Designing a minibinder for ribosomal protein S9e

The target is small-subunit ribosomal protein S9e (S4p) from Halobacteria, or possibly one domain of it: MTEEGEEGEEFVARLRRYGILGDSDELDAVLSLDVTDVLERRLQTVAYRKGLANTPQQARQFVTHGHVTVGDSRVTAPSRTVAVAEEDDVAFDETSPLTDELHPARADNQE

The starting design is a 77-residue minibinder: NLSKKERRFLFFLNKRLIELLMGGTAEEYKKLLEEMRAYKSKIYKAYGKNNKFRIKFDKIYKTIKFQRKEAKEDENQ

Predicted structure:
Amino acid sequence: MTEEGEEGEEFVARLRRYGILGDSDELDAVLSLDVTDVLERRLQTVAYRKGLANTPQQARQFVTHGHVTVGDSRVTAPSRTVAVAEEDDVAFDETSPLTDELHPARADNQE
Amino acid sequence: NLSKKERRFLFFLNKRLIELLMGGTAEEYKKLLEEMRAYKSKIYKAYGKNNKFRIKFDKIYKTIKFQRKEAKEDENQ
């Protein structure tokens, strides 16, 4: 196996860990990969799909303003990619007022 | 069909795009765009508009332009 083949296998394994490629996908799938498959693994998208926010734009704001954690870490980058194993660890920071589901900022009214 | 050189070029370019999609900054997208602009005129001169390599190159180029704009808007918030 060449060094290029080893780097390619490591890249594919990373994409599988993040749920961008399926377990049976190989290196050649990278050439045909849909950009949407990558973008759906963004923290903003995961937070929106988990119901932390009512719109994708609201999810981006909550992330950029420091309200969202992945595990014990606050993450402010909406494009941070969430691994499959991390999905259940995406939540509001315990100190955020947004932990209250009735908080006015959680309404779909940001313009 | 894509040649070996064309497949290698597109693979490397796709890998860089995917890495940026996984957490790149507007400046990183800009640097990749600048590199692609240097190739764009040569590719357009060498390949017709219906050529598979050129079509795939253009799709990646347009994707990076859009993602840079979105990243820039996030950083300005």

The site is mostly helical, with the target's hydrophobic Phe11, Leu27, Val30, Leu31, Val35, Val38 and Leu39 accompanied by charged and polar residues. The binder meets it with Phe11, Lys15, Ile18, Leu21 and Met22 from helix 1, and Thr63 and Asp74 from helix 3. All structures and outcomes here come from prediction rather than measurement. Each trial is made from, and compared with, the baseline, meaning the best design so far.

Q: What does K15D+Q67I do to the starting design?

A: It ranks far worse. Binder Lys15 lies against target Phe11, while Gln67 on helix 3 grazes target Leu39. Aspartate shortens the lysine and reverses its charge, but the variant cannot be placed reliably, so neither swap can be singled out.

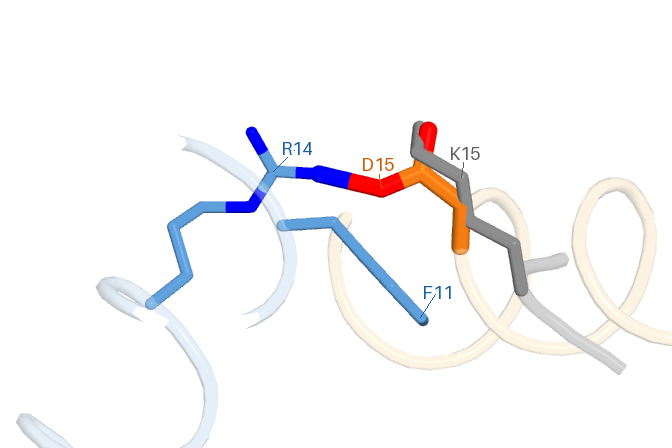
K15D near target Phe11 and Arg14, with the old side chain gray, the new one orange and target residues blue. In every panel, a dashed line is a polar contact in that particular model; the text follows the consensus of the predictions, so the two can differ.

Q: How does E19Q+L21Y+T63V+D74P fare?

A: It underperforms badly in silico, with no dependable binding geometry. Tyrosine may crowd the spot where binder Leu21 meets target Val35 and Val38. Proline cannot keep Asp74's salt bridge to target Arg60 and may distort helix 3.

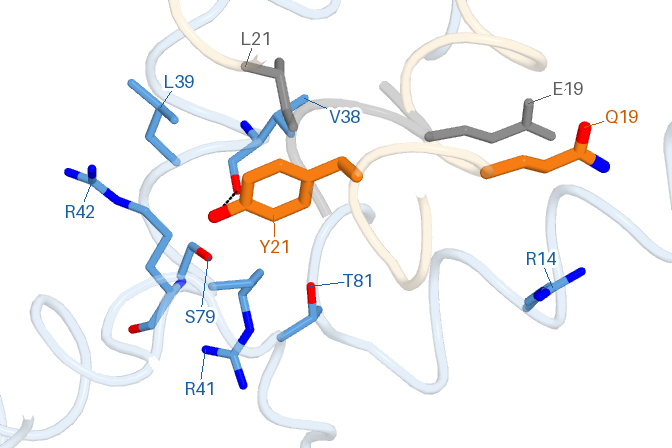
L21Y and E19Q with target Arg14, Val38, Leu39 and Arg42.

Q: What comes of N14L+D74E, on helices 1 and 3?

A: The pair ranks better and becomes the baseline. Binder Asn14 only brushes the target, whereas Leu14 rests against target Leu31, as binder Arg7 now does. The longer Glu74 trades the Arg60 salt bridge for contact with target Pro78 and hydrogen bonds to Ser79. Either swap could outweigh binder Met22's lost backbone hydrogen bond to target Thr81.

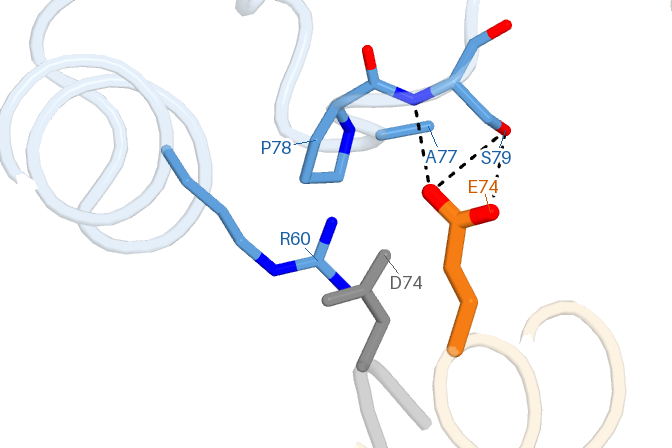
D74E with target Arg60, Ala77, Pro78 and Ser79.

Q: What about E19K+L21E, both on helix 1?

A: This is a far poorer predicted binder, and its placement is uncertain. Binder Glu19 hardly reaches the target, so the likelier cause is the charge replacing Leu21 against hydrophobic target Val35 and Val38.

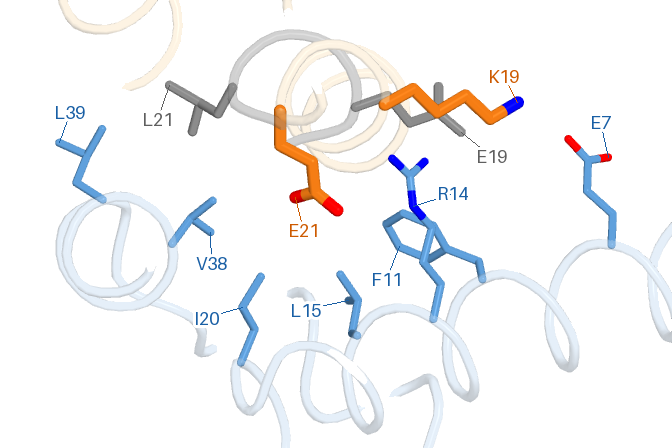
L21E and E19K laid onto the baseline's pose, with target Phe11, Arg14, Val38 and Leu39.

Q: How does F11H do alone?

A: It ranks worse. Binder Phe11 covers target Leu27 and Val30; histidine keeps Leu27 but exchanges Val30 for Leu31, which binder Leu10 also engages. The smaller ring may fit this patch less well.

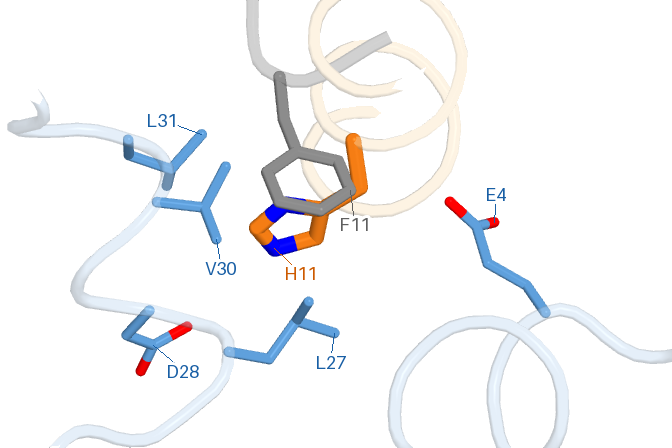
F11H with target Leu27, Val30 and Leu31.

Q: Where does L10N+F11I+L21F+E74A land?

A: It ranks far worse, without a trustworthy model of the complex. Alanine cannot make binder Glu74's side-chain hydrogen bonds to target Ser79, and the other swaps reshape helix 1's hydrophobic face. Any of them could contribute.

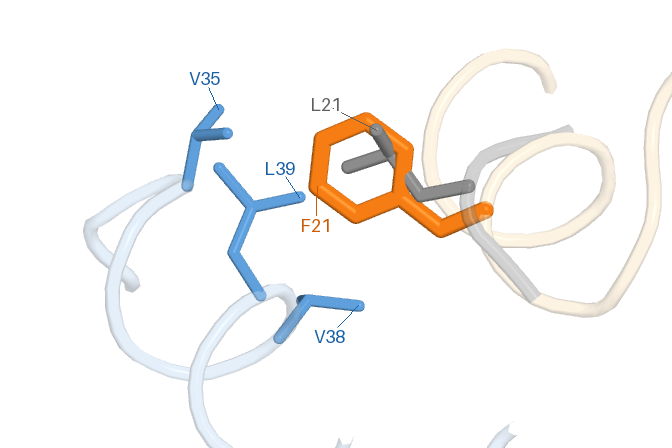
L21F laid onto the baseline's pose, with target Val35, Val38 and Leu39.

Q: What is the effect of L21Y+Q77M?

A: It is predicted to destabilize the complex greatly. Binder Tyr21 gives up target Val35, reaches Leu39 and Arg42, and hydrogen bonds with Val38 and Thr81. The terminal Met77 settles against target Thr64 and Thr76, but binder Met22 loses target Ile20. The many new contacts do not explain the drop; perhaps the bulky ring displaces helix 1.

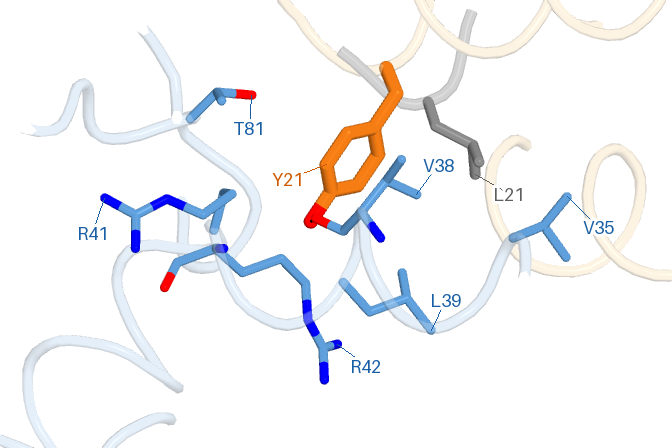
L21Y with target Val35, Val38, Leu39, Arg42 and Thr81.

Q: What happens with F11Q?

A: It ranks about the same, and the baseline stays. Binder Gln11 leaves target Leu27 and Val30 for Leu31. Possibly in compensation, binder Glu19 meets target Phe11 and Met22 regains its hydrogen bond to target Thr81. Polarity or losing Val30 therefore cannot alone explain histidine's result.

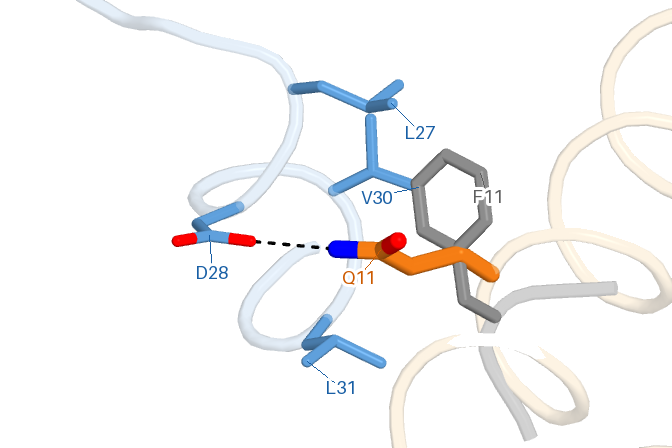
F11Q with target Leu27, Asp28, Val30 and Leu31.

Q: How does K15F compare?

A: It underperforms in silico. In this baseline, binder Lys15 lies along target Phe11 and forms a salt bridge with target Glu7. Phenylalanine keeps only the Phe11 contact, suggesting that the charge matters.

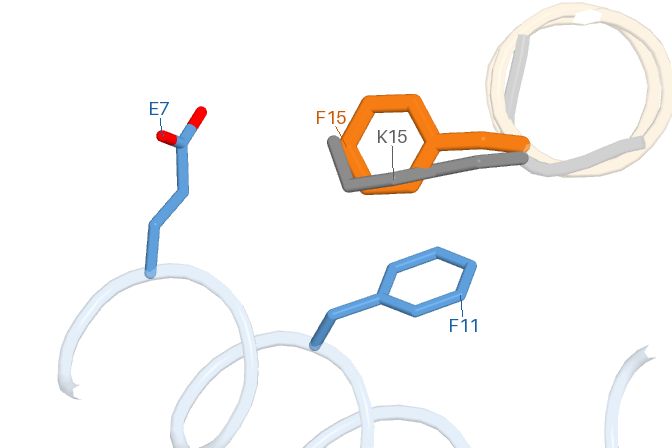
K15F with target Glu7 and Phe11.

Q: What follows from L14G+L17Y+I18Y+L21E, all on helix 1?

A: The result is a much poorer predicted binder with no reliable placement. Glycine removes the side chain touching target Leu31, tyrosine enlarges binder Ile18 where it meets target Phe11 and Val38, and glutamate brings charge toward target Val35. Each is a plausible cost.

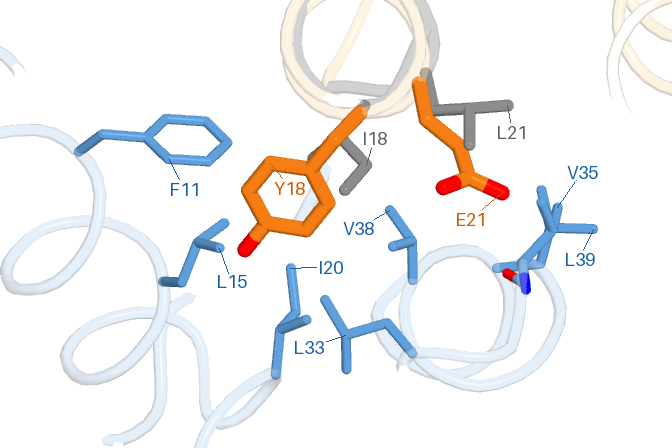
I18Y and L21E laid onto the baseline's pose, with target Phe11, Leu33, Val35 and Val38.

Q: And L10N+L14P+L21F+Q67L?

A: It ranks far worse, and its binding geometry is unresolved. Proline replaces binder Leu14 beside target Leu31 and, lacking a backbone amide hydrogen, may disrupt helix 1. Binder Phe21 may also be too large for the target's valines.

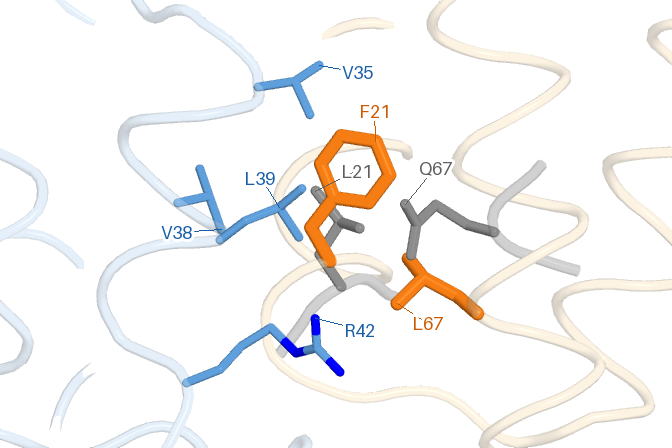
L21F and Q67L with target Val35, Val38, Leu39 and Arg42.

Q: What does K15S do?

A: It is predicted to destabilize the complex. Binder Ser15 still touches target Phe11 but loses Glu7, and new salt bridges from binder Glu19 and Glu70 do not rescue it. Both a small and a large uncharged replacement now point to a benefit from lysine's charge and reach.

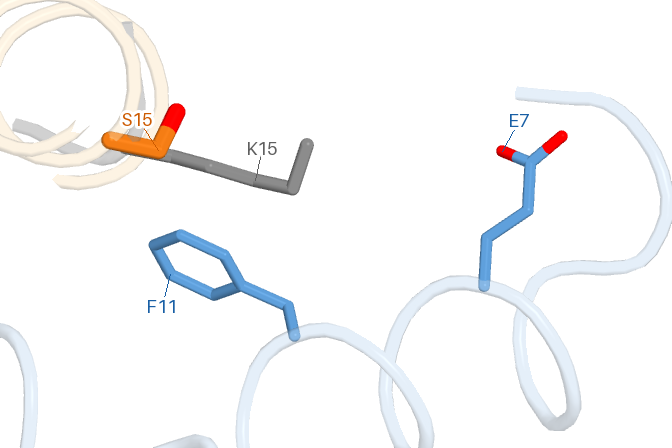
K15S with target Glu7 and Phe11.

Q: How does M22V+T63W turn out?

A: It underperforms heavily in silico. The binder's flexible Met22 spans target Arg14, Tyr18, Ile20 and Thr81, while the short valine reaches only Tyr18. Binder Trp63 spreads across target Leu33, Asp34, Val35 and Val38. Lost reach, added bulk or both could be responsible.

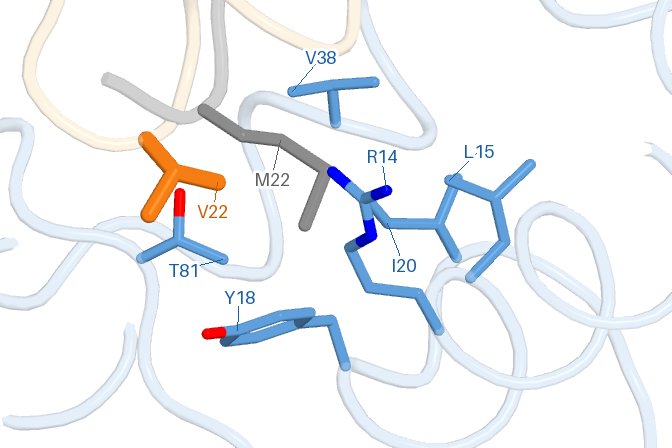
M22V with target Arg14, Tyr18, Ile20 and Thr81.

Q: What comes of L21I alone?

A: It outperforms the baseline in silico and is carried forward. Binder Ile21 keeps target Val38 and shifts from Val35 to Leu39, while binder Leu17 takes over Val35 from Thr63. Isoleucine matches leucine in size but branches nearer the backbone, so the gain probably reflects shape.

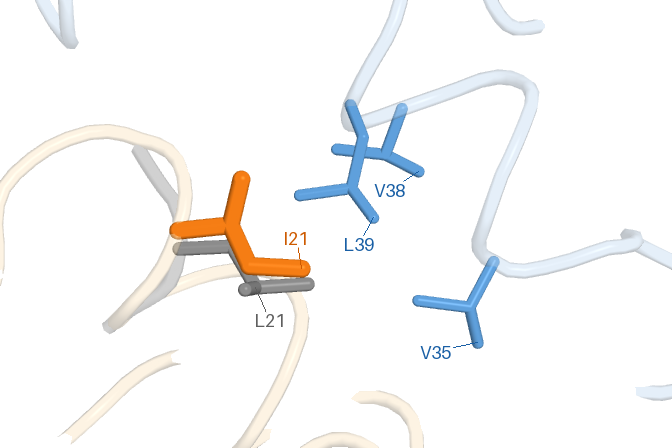
L21I with target Val35, Val38 and Leu39.

Q: How does K15V+I18L+E19V+I21L fare?

A: It ranks far worse. Both new valines keep contact with target Phe11, and binder Leu18 adds target Leu15, Val30 and Leu33. However, position 21 reverts to the less favored leucine, and binder Met22 loses target Ile20 and Thr81. Broader hydrophobic contact need not mean a better fit.

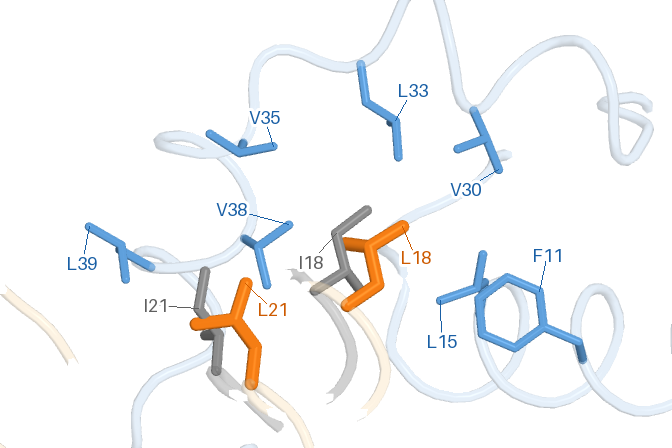
I18L and I21L with target Phe11, Leu15, Val30, Leu33 and Val38.

Q: What about F11L+L14Q+E19Q+T63D?

A: This is a better predicted binder, and all four swaps are kept. Binder Leu11 adds target Leu31 to Leu27 and Val30. Gln14 moves from target Leu31 to Val30 and hydrogen bonds to the backbone of Leu33, while Gln19 stays against target Phe11. Asp63 meets target Val35 but sits near the like-charged Asp34, a possible penalty. No single swap can take the credit.

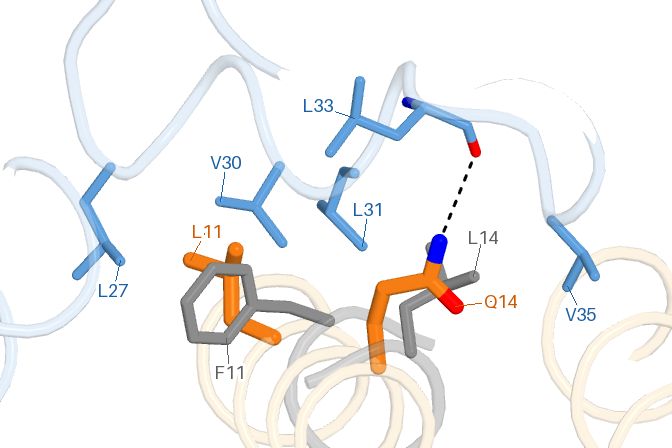
F11L and L14Q with target Leu27, Val30, Leu31 and Leu33.

The best design overall carries F11L+N14Q+E19Q+L21I+T63D+D74E, ranks far better than the start and has a confidently predicted interface: NLSKKERRFLLFLQKRLIQLIMGGTAEEYKKLLEEMRAYKSKIYKAYGKNNKFRIKFDKIYKDIKFQRKEAKEEENQ

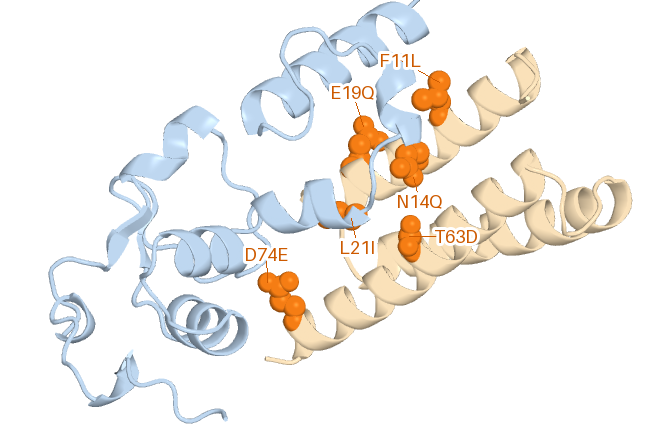
The final complex, with the target pale blue, the binder pale orange and side chains that differ from the start as orange spheres.

The predictions favor an interface carried by binder helix 1: Ile18 against target Phe11 and Val38, Ile21 against target Val35 and Val38, and a long, flexible Met22 reaching target Tyr18 and Ile20. Binder position 15 prefers lysine, which can pair with target Glu7, although that bridge is not present in every baseline. Position 11 accommodates leucine, phenylalanine or glutamine, and histidine less well. Around this core, the best design places Gln14 at the backbone of target Leu33 and Glu74 at target Ser79, though neither is tested alone.

The predictions disfavor removing the charge at binder position 15. They also count against aromatic or acidic residues at 21, a shorter side chain at 22, and proline or glycine in the contacting helices, with the caution that these appear only alongside other swaps.